# Designing a minibinder against GldH

The target is GldH, a gliding motility lipoprotein from Cytophagales, and the starting binder is a helical protein of 66 residues.

Target sequence: MFFTTYARKITQFGLLLAITSLLSCDSNAVFKDHEDIDDGMWYVKNEPSFTFEITDISQPYNVYYLVRNSIGYPYYNLFVKRFLLNDKNKVVNEALNELILMDERTGKPMGDGLGDLFDHKIVALKNYRFPKAGKYSFKVRQYMRQDPLPGIMSMGVSVEPTVVKQ

Starting binder: SKKAVEDIFYALKAIQFKVTNAYFDTKEEYGEDGEDVIKVLSKLREIMPIILKLLQILLKIMRKLQ

Here is the predicted structure of the unmutated complex.
């Protein structure tokens, strides 16, 4: 009688350890988030902003744009101006990037999706070394020829340690 | 077939990009002198999302027939 009770406890404990191990095996990202763009109408003055913390500066990071566009988005590309700010709100990196969302010639999407929404993960910073440990903010401004810009449903960021190739 | 409708949809997206470029290029290059061209291009930009939406609805219907 006591043997079967202990076997059940050991089995439940093992399952709990397996579940916690799976939860601790997360994605490569140290930060991942997005901001919905109200009604898919992105005003130039609306600059999605993401605050994250970097604790390990001994390694480089890749920072990605996470973009969701609707089928109604009338451009193949998306120009954005990005700003990386330190904890004193000083810009430590900025650039204008062209994000390719669809093939200009064929009209086919570059991202993943079914039906009327398409997701894209596009590099913003490759092998970037943060100068100090601490909090950073990543801001994105749309730089298209139209304000408001229709058809971008969300803008986000993923911050990931660089995977070193063998 | 569903592939044929998908091909039409993508071709229309490619045309949409060209119409959009033509619209803004005309405004920047000709200004008021391009007003008649801009009017036509503006109507095309208004209509094309409607056509694309109808093709999406058609694709949904065709998926349910499978």
């Amino acid at each position: 009688m006591f043997f079967t009770t202990y076997a059940r406890k050991i089995t439940q404990f093992g399952l709990l350890l397996a579940i916690t191990s799976l939860l601790s095996c997360d994605s490569n990202a140290v930060f991942k988030d997005h901001e919905d763009i109200d009604d898919g109408m992105w005003y130039v003055k609306n600059e999605p902003s993401f605050t994250f913390e970097i604790t390990d500066i001994s390694q480089p990071y890749n920072v990605y744009y996470l973009v969701r566009n609707s089928i109604g988005y009338p451009y193949y590309n998306l120009f954005v101006k990005r700003f990386l700010l330190n904890d004193k709100n000083k810009v430590v990196n900025e650039a204008l990037n062209e994000l390719i969302l669809m093939d200009e010639r064929t009209g086919k999407p570059m991202g993943d999706g079914l039906g009327d929404l398409f997701d894209h993960k596009i590099v913003a910073l490759k092998n970037y070394r943060f100068p100090k440990a601490g909090k950073y903010s990543f801001k994105v401004r749309q730089y298209m020829r139209q304000d408001p810009l229709p058809g971008i449903m969300s803008m986000g960021v993923s911050v990931e340690p660089t995977v070193v190739k063998q | 077939s569903k592939k044929a409708v998908e091909d039409i949809f993508y071709a229309l997206k490619a045309i949409q990009f060209k119409v959009t470029n033509a619209y803004f290029d005309t405004k920047e290059e000709y200004g008021e002198d391009g007003e008649d061209v801009i009017k036509v291009l503006s109507k095309l930009r208004e209509i094309m999302p409607i056509i694309l939406k109808l093709l999406q609805i058609l694709l949904k219907i065709m998926r349910k027939l499978q």

The site consists of target loops spanning Ile71 to Tyr76 and Met102 to Pro109, together with Asp116, Arg145 and Gln146. Throughout, residues numbered 71 or higher belong to the target, and lower numbers to the binder.

All structures and outcomes here are computed, and none has been confirmed by experiment. Each variant is built on the current lead, the best design so far, and compared with it.

## 1. Q16W+Q56K

Q: Gln16 in the binder's first helix rests on the target's Pro74, and Gln56 in its second helix on Ile71. Is predicted binding preserved with Q16W+Q56K?

A: No, it's reduced, and the starting design remains the lead. The variant cannot be placed reliably, so the cause is unclear.

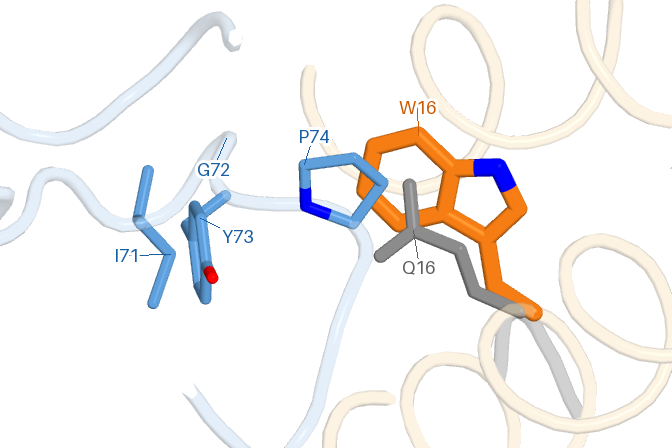
Q16W beside target residues Ile71 to Pro74, with the old side chain gray, the new one orange and the target's residues blue. Here and below, any dashes link polar atoms that lie close in one sampled model; a bond that most other predictions lack is treated as absent in the text.

## 2. E28D+K43F

Q: Glu28 in helix 1 forms a salt bridge with the target's Arg145, while Lys43 in helix 2 has no consistent target contact. Is E28D+K43F predicted to bind more strongly?

A: Yes, it appears to, and it becomes the current lead. The shorter Asp28 keeps the bridge, and Phe43 also makes no lasting contact. Asn21 gains a hydrogen bond to Glu104, while Asp25 loses its bridge to Arg145. These changes don't clearly explain the gain or single out either mutation.

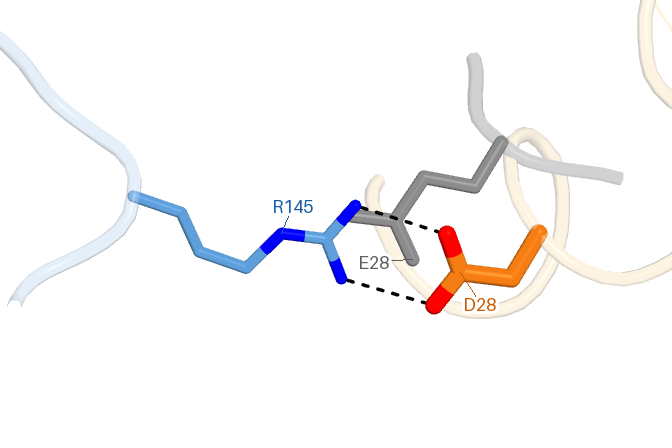
E28D beside the target's Arg145.

## 3. K13V+Q16M

Q: Lys13 in helix 1 hydrogen-bonds to the target backbone at Ile71 and Tyr73 and lies against Met102 and Gly107. Gln16 touches Pro74. How does K13V+Q16M compare with the lead?

A: It is predicted to bind more weakly. Met16 still meets Pro74, but Val13 keeps only Gly107. Valine's side chain cannot donate hydrogen bonds, which may be the main cost.

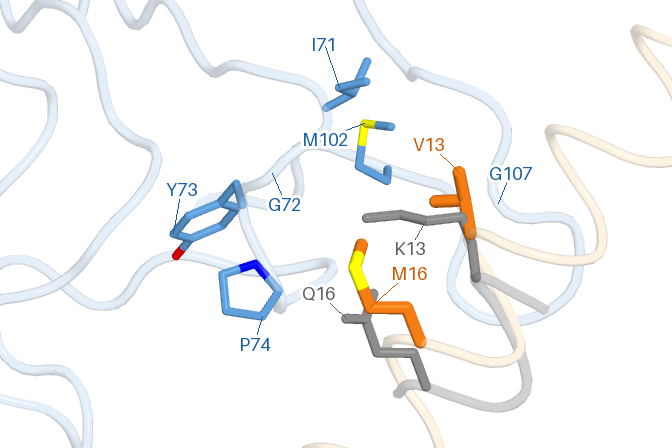
K13V+Q16M with the target's Ile71 to Pro74, Met102 and Gly107.

## 4. F9N

Q: Phe9 in helix 1 sits against the target's Ile71. After F9N, how well is the binder expected to bind?

A: Probably far less well. Asn9 only grazes Ile71, and hydrogen bonds from Asn21, Arg45 and Gln56 disappear. A small polar amide is likely a poor substitute for a ring covering a hydrophobic side chain.

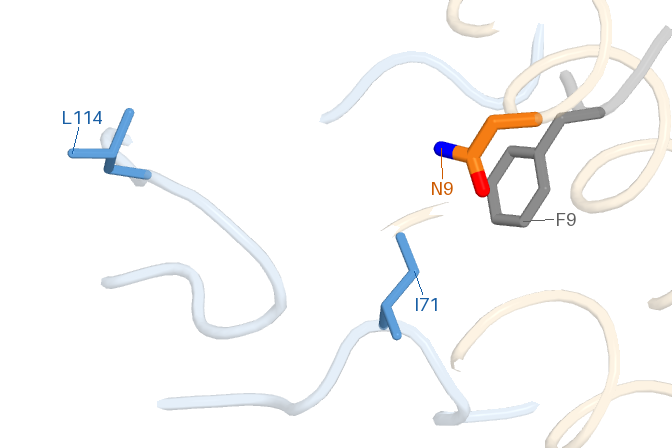
F9N near the target's Ile71 and Leu114.

## 5. F24D

Q: Phe24 in helix 1 leans on the target's Arg145. Is predicted binding preserved with F24D?

A: Preserved and improved, making this the current lead. Asp24 stays against Arg145, forms a salt bridge with it and hydrogen-bonds to Tyr75. Asp25 regains its own bridge, though Asn21 loses its bond to Glu104 and Arg45 its bond to Tyr75. A carboxylate seems to suit this charged, polar corner better than a ring.

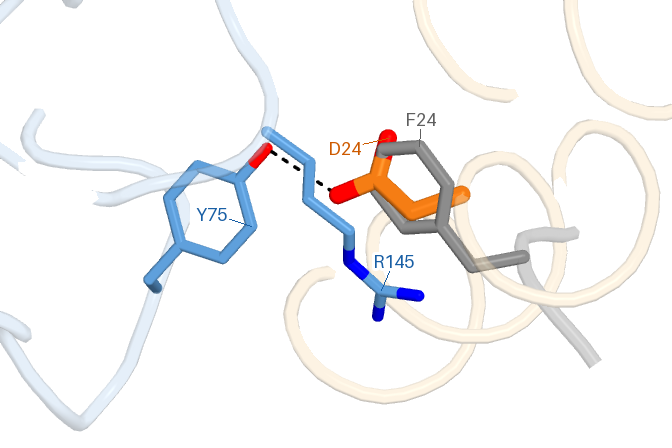
F24D with the target's Tyr75 and Arg145.

## 6. K13M+D24L

Q: Lys13 bonds to the target backbone at Ile71 and Tyr73, while Asp24 engages Tyr75 and Arg145. Is K13M+D24L predicted to bind more strongly?

A: No, it appears to bind more weakly. Met13 touches Ile71 and Gly107, and Leu24 touches Tyr75, but the polar bonds at both positions are gone. Phe9 also slips off Ile71. Nonpolar contact apparently fails to make up for these losses.

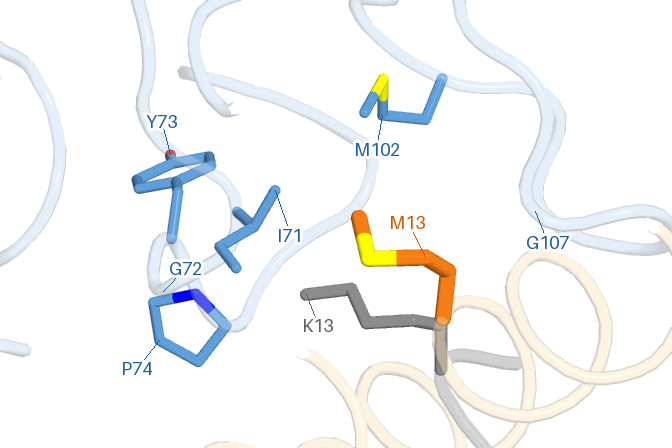
K13M with the target's Ile71 to Pro74, Met102 and Gly107.

## 7. Q16D+D24E

Q: Gln16 rests on the target's Pro74, and Asp24 pairs with Tyr75 and Arg145. How does Q16D+D24E compare with the lead?

A: It is predicted to bind much more weakly, with no dependable binding position. A charge beside proline could be unfavorable, or glutamate could overreach at position 24, but the two effects cannot be separated.

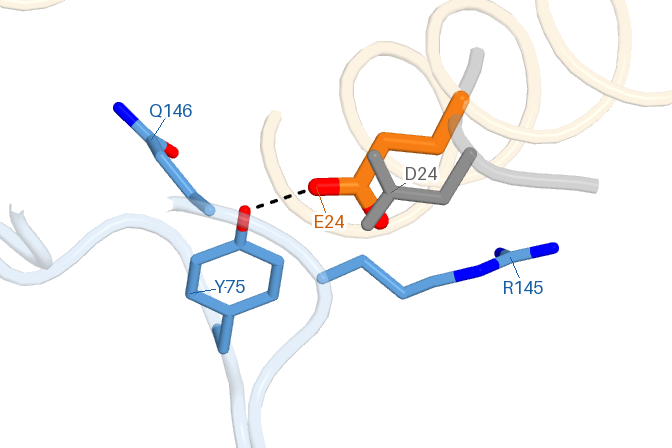
D24E near the target's Tyr75, Arg145 and Gln146.

## 8. T20M+S42G

Q: Thr20 in helix 1 hydrogen-bonds to the target's Pro74 backbone and touches Tyr75. Ser42 in helix 2 makes no regular target contact. After T20M+S42G, how well is the binder expected to bind?

A: Probably better than before, and this becomes the current lead. Met20 gives up the hydrogen bond but lies against both Pro74 and Tyr75, whose rings plausibly suit a flexible, nonpolar chain. Gly42 has no persistent contact, though it may still contribute.

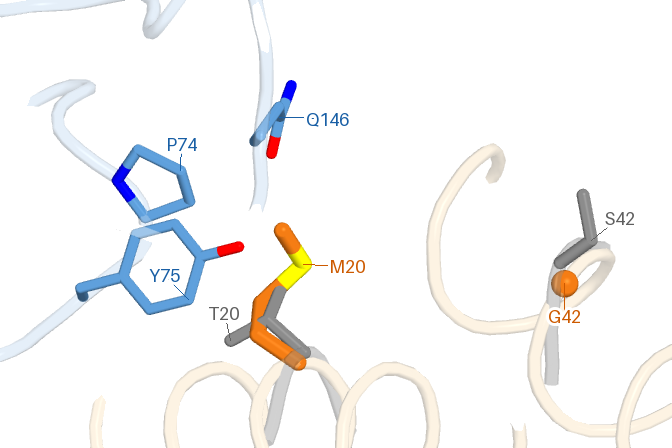
T20M+S42G, shown with the target's Pro74, Tyr75 and Gln146.

## 9. Y10D+F17W

Q: In helix 1, Tyr10 covers the target's Gly107, Lys108 and Pro109, while Phe17 nestles among Pro74, Tyr75, Tyr76, Met102, Glu104 and Gly107. Is predicted binding preserved with Y10D+F17W?

A: No, it's sharply reduced, and the modelled complex is uncertain. Aspartate lacks tyrosine's broad face, and tryptophan may be too large for the space Phe17 fills.

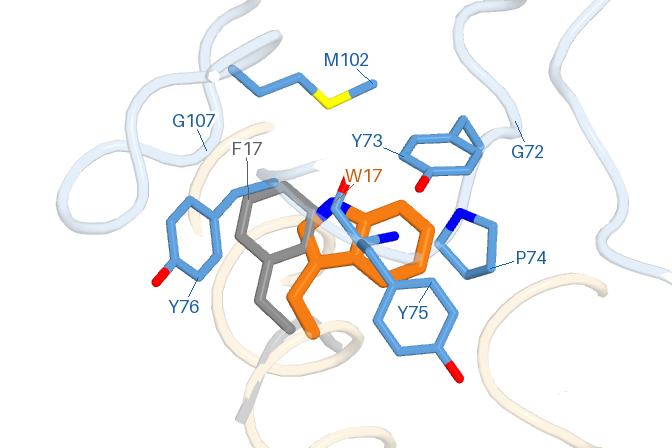
F17W laid onto the earlier design's pose, with the target's Gly72 to Tyr76, Met102 and Gly107.

## 10. F17L+M20E

Q: Phe17 sits between two target loops, sharing Pro74 and Tyr75 with Met20. Is F17L+M20E predicted to bind more strongly?

A: No, it appears to bind far more weakly, and no trustworthy arrangement emerges. Leucine may underfill the space, while glutamate brings charge to a largely nonpolar patch.

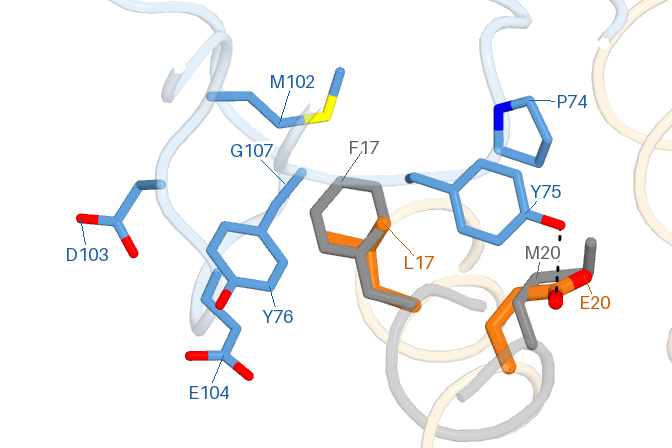
F17L+M20E with the target's Pro74 to Tyr76, Met102 to Glu104 and Gly107.

## 11. Y10K+D25S

Q: Tyr10 lies along the target's Gly107 to Pro109, and Asp25 in helix 1 forms a salt bridge with Arg145. How does Y10K+D25S compare with the lead?

A: It is predicted to bind much more weakly, and its placement is unresolved. Losing a ring and an acid may loosen both ends of the interface.

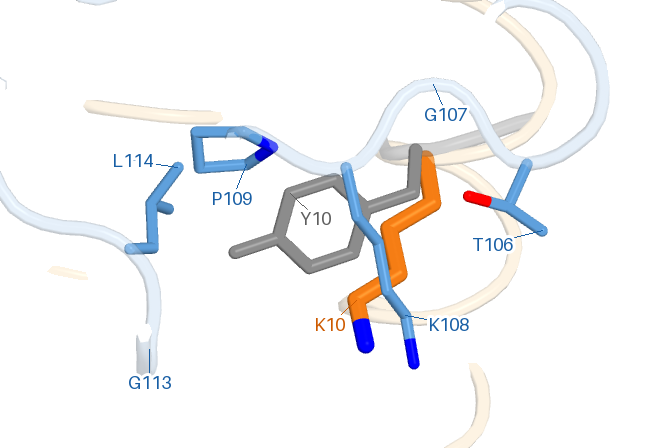
Y10K laid onto the earlier design's pose, with the target's Thr106 to Pro109, Gly113 and Leu114.

## 12. Y10D+D28N

Q: Tyr10 covers the target's Gly107 to Pro109, and Asp28 pairs with Arg145. After Y10D+D28N, how well is the binder expected to bind?

A: Probably far less well, with no reliable structure to inspect. Asparagine is similar in size to aspartate but cannot form a salt bridge. Losing the Tyr10 ring could equally be responsible.

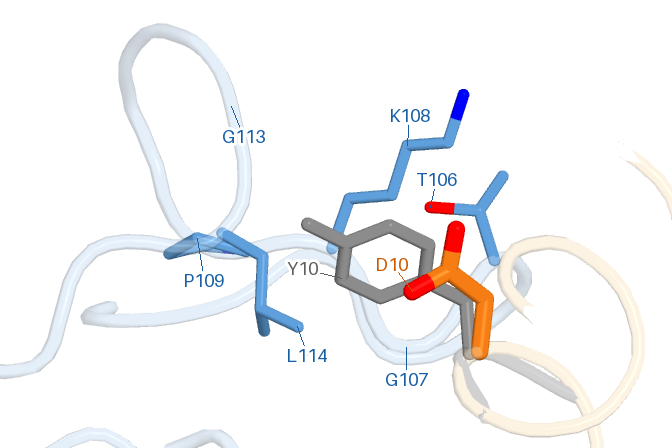
Y10D laid onto the earlier design's pose, with the target's Thr106 to Pro109, Gly113 and Leu114.

## 13. Y10V+Q56F

Q: Tyr10 rests on the target's Gly107 to Pro109, while Gln56 now only brushes Ile71 and Asp116. Is predicted binding preserved with Y10V+Q56F?

A: No, it's greatly reduced. The binder shifts, with Val10 meeting Thr106 instead and Phe56 settling against Ile71 and Asp116. Arg45 loses its hydrogen bond to Gln146. Every Tyr10 replacement so far has fared badly, suggesting the ring matters, although each came with another mutation.

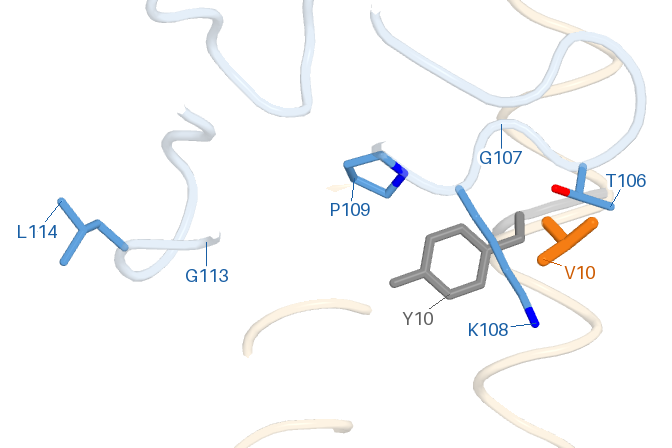
Y10V near the target's Thr106 to Pro109, Gly113 and Leu114.

## 14. K13I+D25I

Q: Lys13 bonds to the target backbone at Ile71 and Tyr73, and Asp25 pairs with Arg145. Is K13I+D25I predicted to bind more strongly?

A: No, it appears to bind far more weakly. Ile13 touches Ile71 and Gly107 without hydrogen bonds, Ile25 hardly reaches Arg145, and Tyr10 leaves Pro109. Removing both polar attachments likely accounts for the drop.

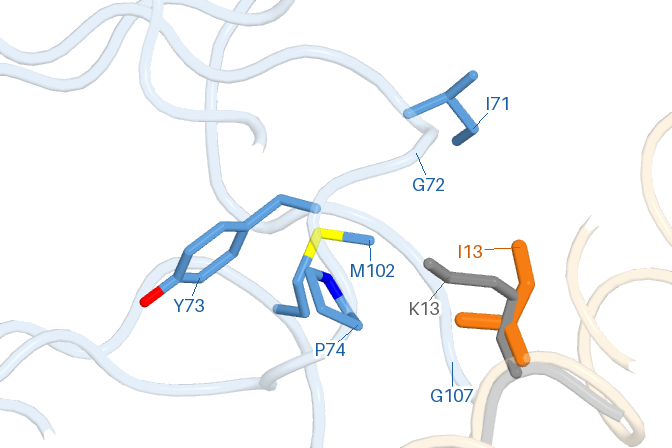
K13I with the target's Ile71 to Pro74, Met102 and Gly107.

## 15. D25A

Q: Asp25 forms a salt bridge with the target's Arg145. How does D25A compare with the lead?

A: It is predicted to bind more weakly. Ala25 scarcely contacts Arg145, and no other contact changes stand out. This single mutation suggests the bridge contributes even with Asp24 and Asp28 nearby.

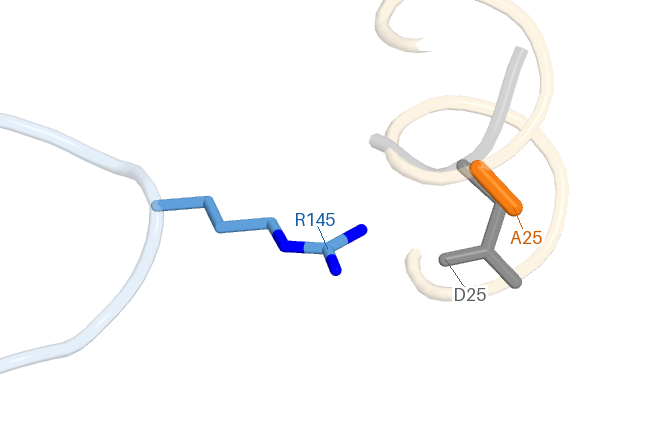
D25A beside the target's Arg145.

## 16. Y10Q+F17L

Q: Tyr10 covers the target's Gly107 to Pro109, and Phe17 lies between the loops bearing Tyr75 and Met102. After Y10Q+F17L, how well is the binder expected to bind?

A: Probably much less well, and where it would sit is unclear. Neither replacement offers a flat aromatic face, which these loops may need.

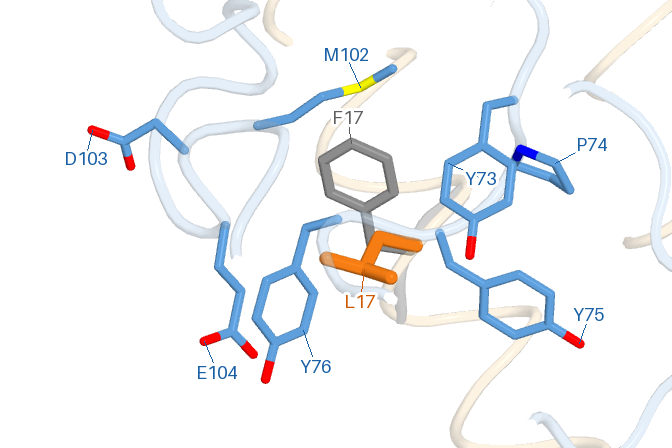
F17L laid onto the earlier design's pose, with the target's Tyr73 to Tyr76 and Met102 to Glu104.

## 17. A14E+R45D

Q: Ala14 in helix 1 lightly touches the target's Glu104 to Gly107, and Arg45 in helix 2 hydrogen-bonds to Gln146. Is predicted binding preserved with A14E+R45D?

A: No, it falls steeply, leaving no well-defined complex. Glu14 might crowd the loop or repel Glu104, and Asp45 may be too short to reach Gln146.

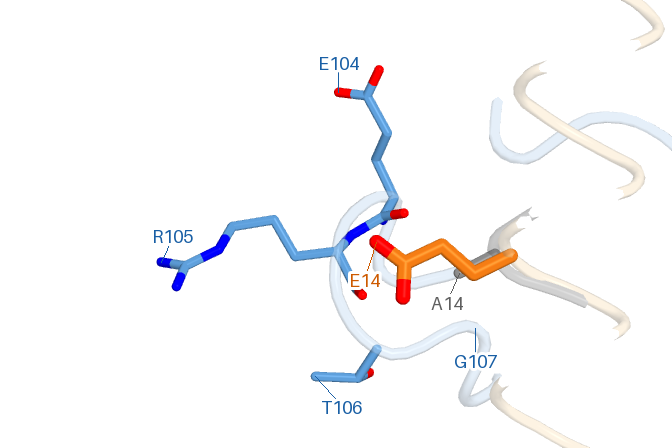
A14E laid onto the earlier design's pose, beside the target's Glu104 to Gly107.

## 18. F17I+D24Y

Q: Phe17 contacts the target's Pro74 to Tyr76, Met102, Glu104 and Gly107. Asp24 hydrogen-bonds to Tyr75 and rests against Arg145. Is F17I+D24Y predicted to bind more strongly?

A: No, it appears to bind much more weakly. Ile17 retains only Tyr75 and Tyr76, apparently unable to span both loops. Tyr24 touches Arg145 and Gln146 but makes no bond to Tyr75, and Arg45 loses its bond to Gln146. Both mutations could contribute.

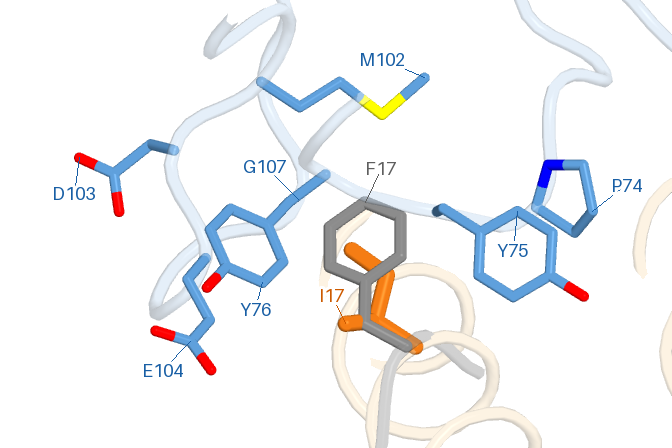
F17I with the target's Pro74 to Tyr76, Met102 to Glu104 and Gly107.

## 19. A14S

Q: Ala14 skims the target's Glu104 to Gly107. How does A14S compare with the lead?

A: It is predicted to bind about as well, so the lead stays unchanged. Ser14 hydrogen-bonds to the backbone of Glu104 and Arg105. Those bonds may only repay the cost of pulling the hydroxyl away from water.

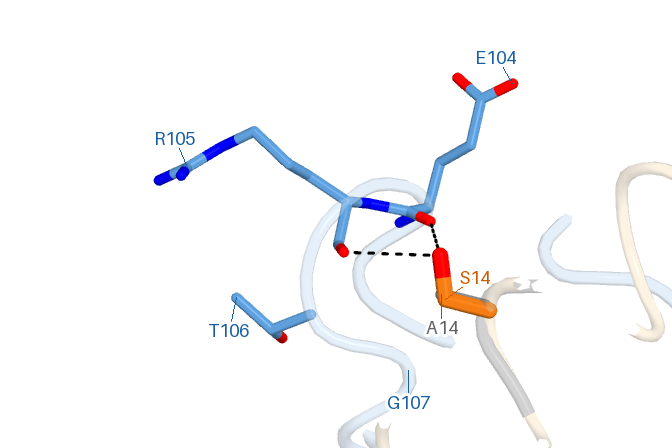
A14S beside the target's Glu104 to Gly107.

## The resulting design

The best design is variant 8, carrying T20M+F24D+E28D+S42G+K43F. It is predicted to bind far better than the starting design, and its interface is modelled with confidence.

Final binder: SKKAVEDIFYALKAIQFKVMNAYDDTKDEYGEDGEDVIKVLGFLREIMPIILKLLQILLKIMRKLQ

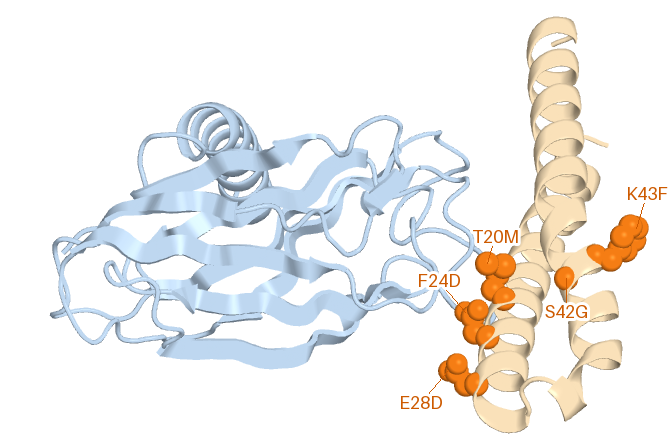
The whole final complex, with the target pale blue, the binder pale orange and side chains that differ from the start as orange spheres.

## What this target wants

The predictions favor an interface carried mainly by the binder's first helix. They favor aromatic Phe9 against the target's Ile71, Tyr10 along Gly107 to Pro109, and Phe17 between the loops bearing Tyr75 and Met102. Among these rings, Lys13 supplies hydrogen bonds to the target backbone. Gln16 rests on Pro74, nonpolar Met20 covers Pro74 and Tyr75, and position 14 accepts a small alanine or serine.

Farther along, the predictions favor acids around the target's Arg145. Asp25 and Asp28 form salt bridges, while Asp24 lies against it and bonds to Tyr75. From the second helix, Arg45 reaches Gln146.

They disfavor trading away the aromatic rings, resizing Phe17, making position 13 nonpolar, removing the acids, or adding negative charge at 14, 16, 20 or 45. Single mutations directly support the choice of Phe9, Asp24 and Asp25 and the tolerance of serine at 14. The other preferences are inferred from paired mutations and are less certain.